# Editing an antibody against a Rieske subunit

The target is the cytochrome bc1 complex Rieske iron-sulfur subunit from Streptosporangiaceae: MLTRRALITRVGAAGAGSVVFLWPSAAEAESEAAGPVLASTKGIPVGGGKIVKGKYVITQPKKGLYKCFSAKCTHQGCTVASVSGGAINCPCHGSKFSATTGRVLNGPAKRPLAQKRIKVAKGKIRLA

The starting binder is an antibody Fv: VH: EVKLVESGGGLVKPGGSLKLSCTASGIDLDDKIMSWVRQIPEKRLEWVASIITEELTSYPDSVKGRFTISRDNVRNILYLQMSSLRSEDTALYYCARLFTEAYWGQGTLVTVSS VL: DIVMTQAAFSNPVTLGTSASISCRSTKSLQDAKGYYSLYWYLQKPGQSPQLLIYQATNRASGVPDRFSSSGSGTDFTLRISRVEAEDVGVYYCAQDLQYPLTFGGGTKLEIK

Structure prediction before any mutation:
């Protein structure tokens, strides 16, 4: 049985008849509701990155490989400011994180940046 | 207490090779940016290598292709393999973490002379 | 490459007075968020370098407050108030805005 939310949002009444609903799985529904474009791949140099809306940092550690992390430094919540030399740099106390994995390369931070799933298609990078 | 202890320096002829070691204690080298910096006595410091991740290293043009930084995370040792050595490579070589968690070893002297 | 330039010697100072050491870069060290990728190190005689200042203005842990740093863009100054005998050594600026990482040539602090 599908969730109450799916049936409610469809009609405002439970109509079982038109529920030949082509229900995507929860993962497929979430995938189609994936967020807006975060950035163009053109805006992300190889070995560099871009901070988006103060919330995400997108990196290209190797040509054609894109990664996305929370921009919130795990030390005291500062926003990371740059990507260089394979590292995501937090300016407040000098923490550095891997542009590939988000793991701490230089403290005082002790926990990695949260990685965010993305899709890259036709030169656009979206939250997945 | 963090300690970095370099070894493997010495006298070598031009064109020769040396492998420097840096034994770390009080810090686990795994996943840490580590660097080699050299200093000619009474002269400037020159960065010569960093290992940023196991898959990512960086070098200035002056040593690129001749020097290789690597590490053994099990033994907690950082290495600098130097080849095709030249007289201008004569220097005291420091193992270091730079930036805000900075620690430097005492250095190991490399002399390249005929 | 970003070239970092320092004079080789400071003006000699009397103990207890102030000293200033300048550093200039060939490129602005300001990142997109307005922070500066500039560091100051001190190498005392016979010792390895030690960090004094990070991000152009922040003292490293354990560094006395008589050390301060200012500047912007391409021009930076380390100031030492009330110079003590233990401050003797060579002061290096360095940048990590981009690779290759580069150091200034060092400025030797001289006491009269």

Numbering is sequential along each chain. Binder residues carry HC (heavy chain) or LC (light chain), and unprefixed residues belong to the target.

The site spans strands and loops from A81 to K96, plus the R103–P108 loop. Initially, the light chain mostly meets the first stretch and the heavy chain the second.

Structures and outcomes are all computed, with nothing measured in a lab. Each step edits the template, the best design so far.

## Step 1

Does the variant with HC D31G, LC D96N and LC Y99K outperform the template?

Prediction: No, it underperforms badly. The edits remove the acids that pair with R103 and K96, plus a ring resting on G85. No reliable pose emerges, and blame cannot be apportioned.

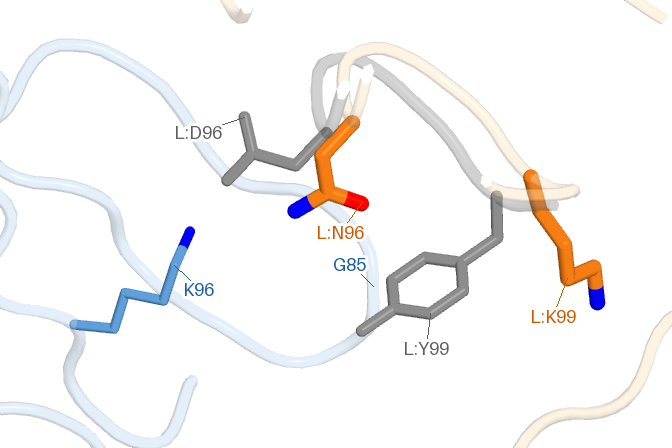
LC D96N and LC Y99K near G85 and K96, laid onto the earlier pose (old side chains gray, new orange, target blue). Here and below, any dashes link polar atoms that lie close in one sampled model; the text goes by what most predictions agree on, which may be fewer bonds.

## Step 2

Are HC D31R, HC R97K and LC Y54N likely to make the binder stickier?

Prediction: No, likely less sticky. HC D31 loses its charge complementarity with R103, while HC R97, which hydrogen-bonds to L105 and N106, and LC Y54, which lies against H93, both shrink. Repulsion may contribute, but the pose is uncertain.

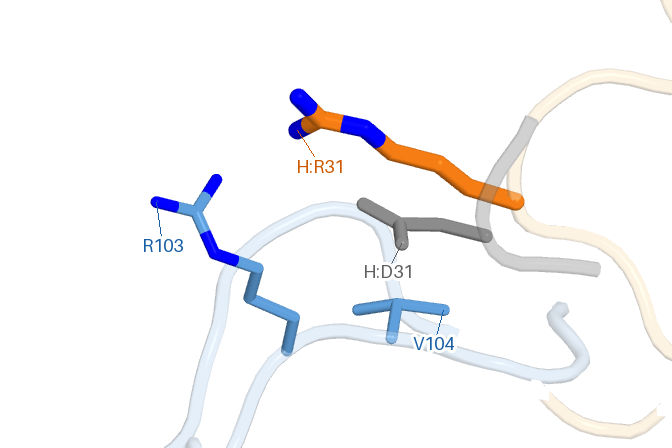
HC D31R with R103 and V104.

## Step 3

Is LC D96T an upgrade?

Prediction: No, a downgrade. Neutral threonine cannot keep this CDR-L3 salt bridge to K96. The model settles on no pose, but this lone edit suggests the charge pair matters.

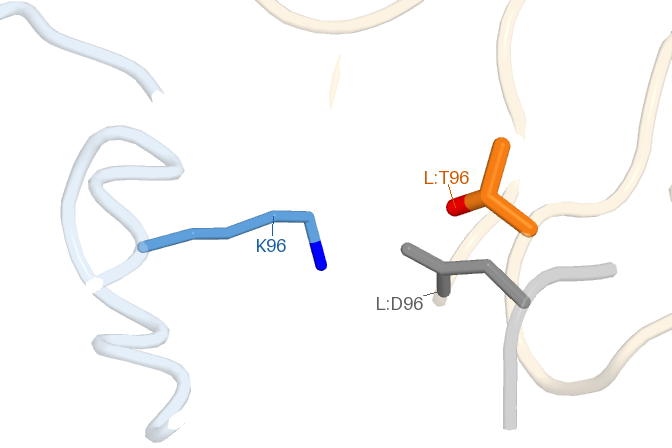
LC D96T with K96.

## Step 4

Does combining HC I52Y, LC K33W and LC D96E outperform the template?

Prediction: No, it falls far behind. Bulky rings replace residues grazing G85, G86 and L105 (HC I52) or touching A81 (LC K33), and K96's partner lengthens. Crowding is plausible, though no dependable structure shows it.

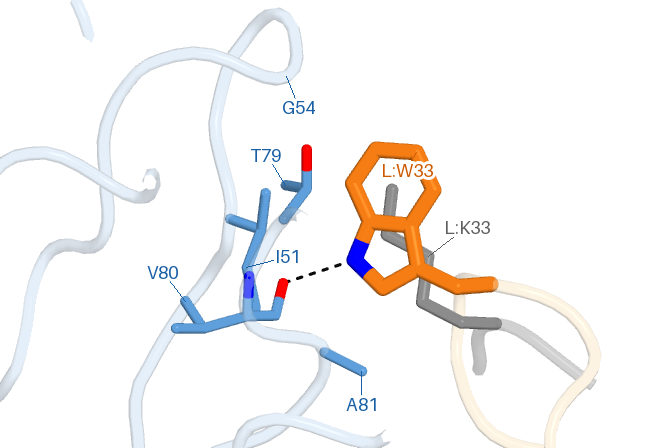
LC K33W with I51, G54 and T79–A81.

## Step 5

Is LC D31Y likely to make the binder stickier?

Prediction: Yes, likely much stickier. In CDR-L1, aspartate only brushes A81 and S82, whereas tyrosine packs against P91. LC Q55 also gains hydrogen bonds to the P91 and G94 backbones. Covering proline's nonpolar ring probably helps. This becomes the template.

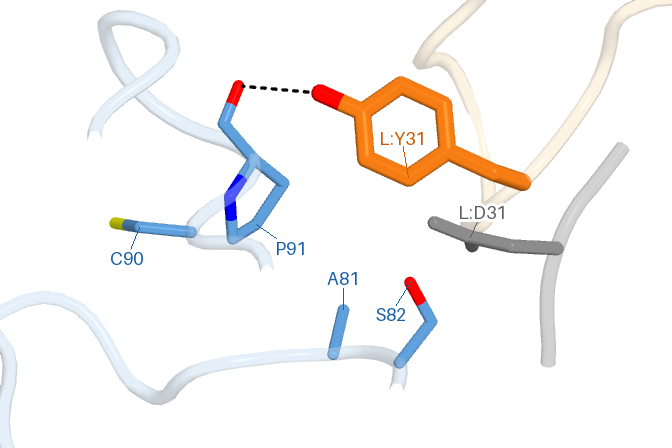
LC D31Y with A81, S82, C90 and P91.

## Step 6

Are HC D31I, HC K32W and LC Y31M an upgrade?

Prediction: Yes, an upgrade. HC I31 trades the R103 salt bridge for a backbone hydrogen bond. HC W32 covers L105 and N106, where lysine only skimmed L105. Flexible LC M31 reaches A81 and N89 as well as P91.

Elsewhere, LC A32 meets P91, HC E101 exchanges its G107 hydrogen bond for a K110 salt bridge, HC R97 loosens from L105 and N106, and HC R71 approaches the like-charged R103. All three edits enter the template, their separate contributions unresolved by this step.

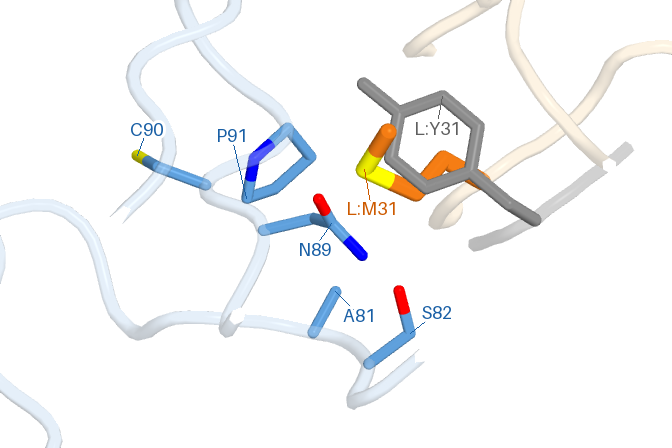
LC Y31M with A81, S82 and N89–P91.

## Step 7

Does pairing HC F99Y with LC M31Y outperform the template?

Prediction: No, it underperforms by a wide margin. HC Y99 keeps phenylalanine's contacts with K96 and N106. LC Y31 gains S82 and a P91 backbone hydrogen bond but loses N89, and HC E101 releases K110. These modest shifts hardly explain the drop.

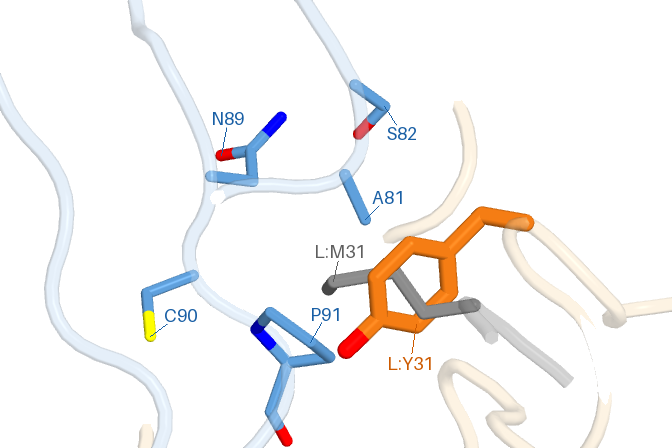
LC M31Y with A81, S82 and N89–P91.

## Step 8

Are HC D30N, LC Y35H and LC D96G likely to make the binder stickier?

Prediction: No, likely far less sticky. HC position 30 stays marginal to R103, and LC H35 retains tyrosine's contacts with P91 and C92. Glycine, however, abolishes the K96 salt bridge, and LC M31 slips off A81 and N89. Either loss could matter.

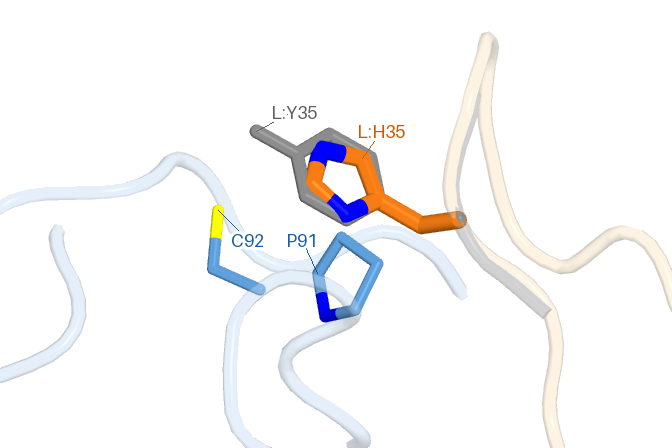
LC Y35H with P91 and C92.

## Step 9

Are HC D30N, HC I31E and LC M31D an upgrade?

Prediction: No, a steep downgrade. An acid moves one position along beside R103, and another replaces the methionine covering A81, N89 and P91. Burying charge there could be costly, but the binder's placement is unresolved.

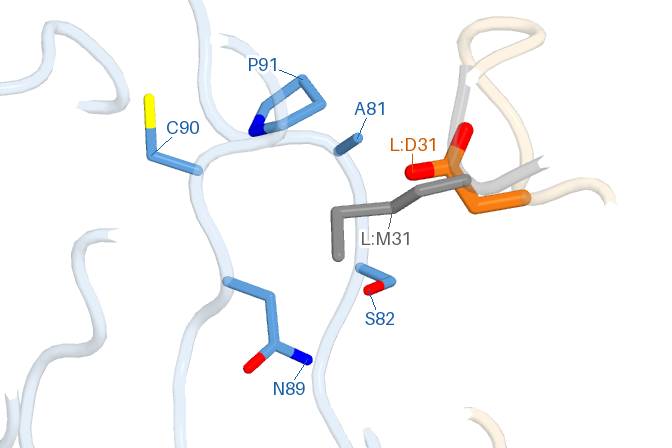
LC M31D with A81, S82 and N89–P91.

## Step 10

Does LC M31Y alone outperform the template?

Prediction: No, it underperforms severely. Methionine's contacts with A81, N89 and P91 give way to an uncertain pose. Tyrosine beat aspartate in step 5, but on this template a flexible chain apparently fits better than a rigid ring.

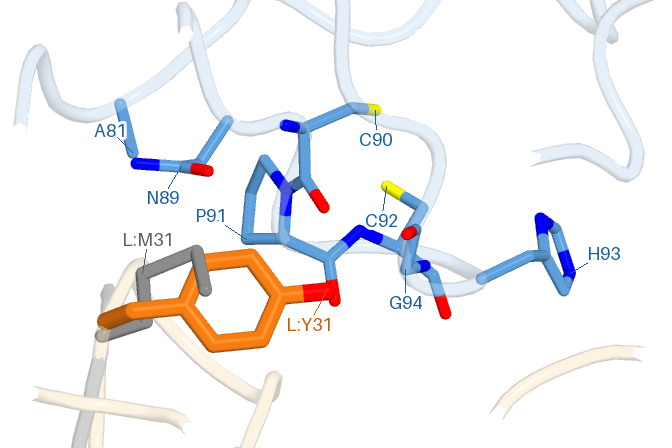
LC M31Y laid onto the earlier pose, with A81 and N89–G94.

## Step 11

Are HC I33L and LC A32L likely to make the binder stickier?

Prediction: No, likely much less sticky. HC I33 packs against L105 and pairs with its backbone, while little LC A32 touches P91. Leucine's different branching or extra bulk may disturb these fits, though no trustworthy pose confirms it.

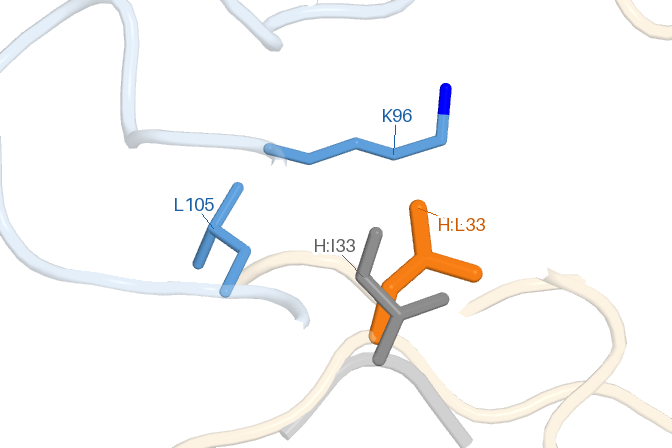
HC I33L with K96 and L105.

## Step 12

Are HC T100L, LC Y54H and LC Y99F an upgrade?

Prediction: No, a downgrade. HC L100 gives up threonine's G94 contact and N106 hydrogen bond, bonding backbone to backbone with G107 and touching P108. LC H54 adds a hydrogen bond to H93's backbone, LC F99 stays on G85, and HC E101 loses K110. The contacts identify no clear culprit.

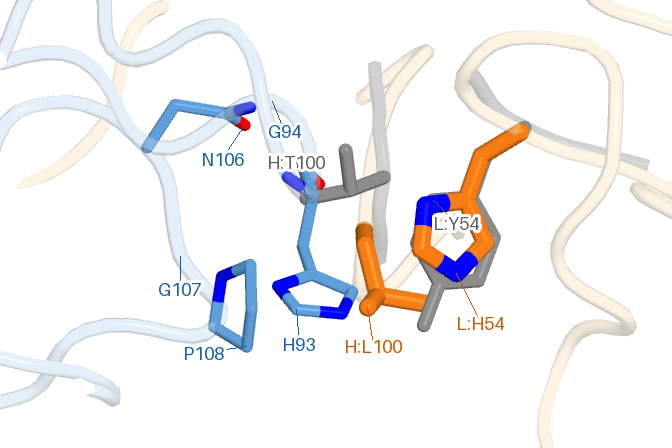
HC T100L and LC Y54H with H93, G94 and N106–P108.

## Step 13

Does HC W32K outperform the template?

Prediction: No, they perform alike. Tryptophan's packing on L105 and N106 disappears, but HC R97 re-engages both, perhaps compensating. HC I31 swaps its R103 hydrogen bond for packing, and HC F99 leaves K96. The template keeps tryptophan, though it seems dispensable.

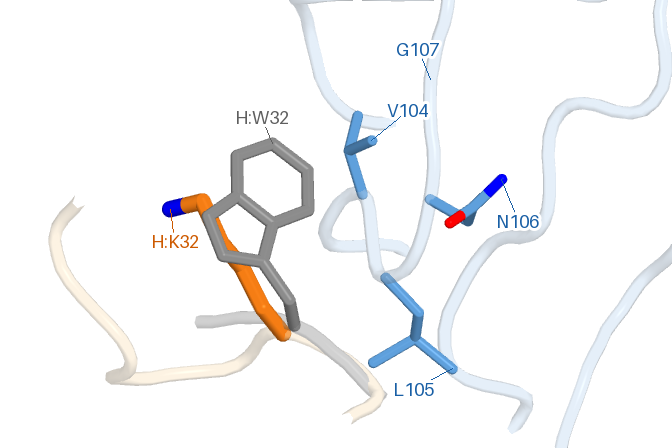
HC W32K with V104–G107.

## Step 14

Are HC D30E, HC L56E and HC R97K likely to make the binder stickier?

Prediction: No, likely less sticky. HC position 30 still just grazes R103, and HC E56 brushes only G86 where leucine also reached G85. HC K97 gains a hydrogen bond to N106, so the contacts leave the decline unexplained.

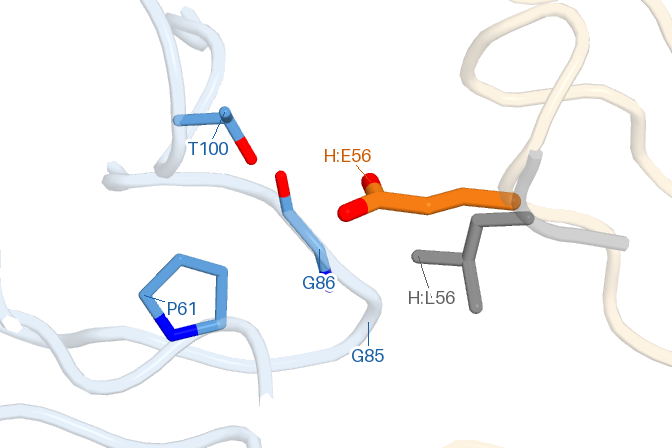
HC L56E with P61, G85, G86 and the target's T100.

## Step 15

Are HC S58I and HC T100Y an upgrade?

Prediction: Yes, an upgrade. In CDR-H2, isoleucine reaches G85, where serine had no steady contact. In CDR-H3, tyrosine relinquishes G94 and N106, packs against G107 and P108, and pairs with G107's backbone. HC E101 loses K110.

Glycine and proline offer exposed backbone and nonpolar surface that plausibly suit larger side chains. Still, leucine made similar contacts in step 12, and neither edit is isolated here. Both join the template.

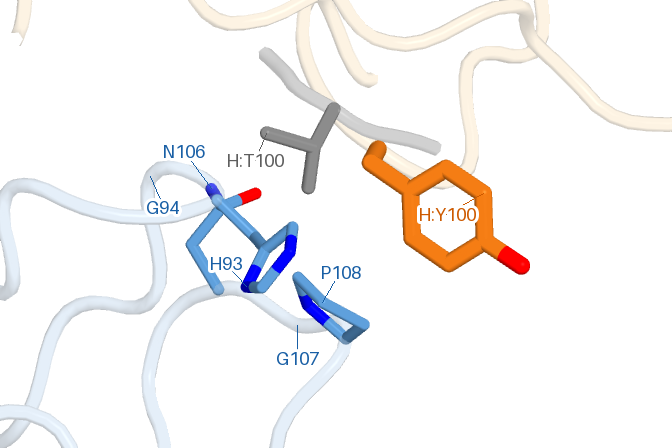
HC T100Y with H93, G94 and N106–P108.

## Step 16

Does combining HC I31E with LC M31Y outperform the template?

Prediction: No, it falls far short. Glutamate replaces the isoleucine whose backbone bonds to R103, and tyrosine replaces the methionine over A81, N89 and P91. The pose is unreliable, but step 10 suggests tyrosine alone could account for the loss.

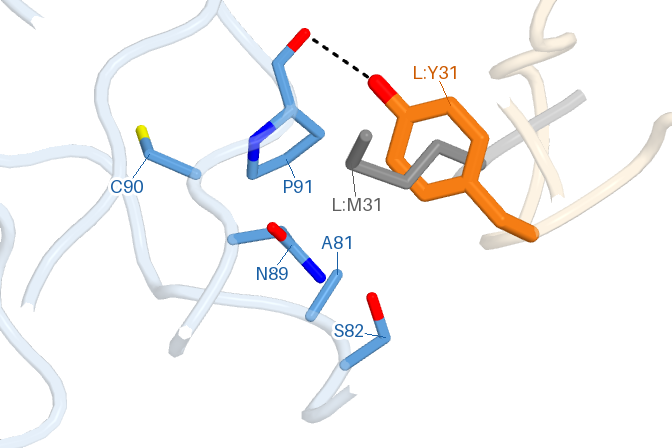
HC I31E's companion edit, LC M31Y, with A81, S82 and N89–P91.

## What this target wants

The best design comes from step 15 and is predicted to bind far better than the start, with a confidently modelled interface. It carries HC D31I, HC K32W, HC S58I, HC T100Y and LC D31M.

Final sequence: VH: EVKLVESGGGLVKPGGSLKLSCTASGIDLDIWIMSWVRQIPEKRLEWVASIITEELTIYPDSVKGRFTISRDNVRNILYLQMSSLRSEDTALYYCARLFYEAYWGQGTLVTVSS VL: DIVMTQAAFSNPVTLGTSASISCRSTKSLQMAKGYYSLYWYLQKPGQSPQLLIYQATNRASGVPDRFSSSGSGTDFTLRISRVEAEDVGVYYCAQDLQYPLTFGGGTKLEIK

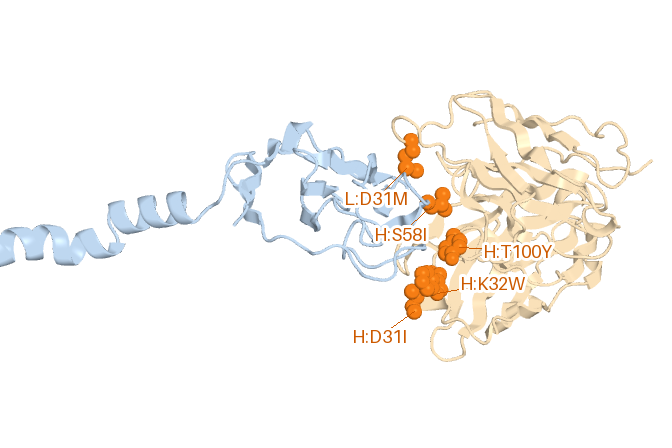
The final complex, with the target pale blue, the binder pale orange and side chains differing from the start as orange spheres.

The predictions most clearly favor flexible, nonpolar LC M31 over A81, N89 and P91, and acidic LC D96 opposite K96. Around these, they retain small LC A32 on P91, aromatic LC Y35, LC Y54 and LC Y99 on P91–C92, H93 and G85 respectively, and LC Q55 hydrogen-bonded to P91's backbone.

On the heavy chain, they favor backbone hydrogen bonds along the R103–P108 loop from HC I31, HC I33 and HC Y100, with nonpolar packing on L105, P108 and, through HC I58, G85. This evidence comes from grouped edits. HC position 32 accepts tryptophan or lysine, and the R103 and K110 salt bridges appear expendable.

The predictions argue against replacing LC D96 or exchanging LC M31 for tyrosine or aspartate. Less certainly, they discourage glutamate at HC position 31 and the paired leucines at HC position 33 and LC position 32.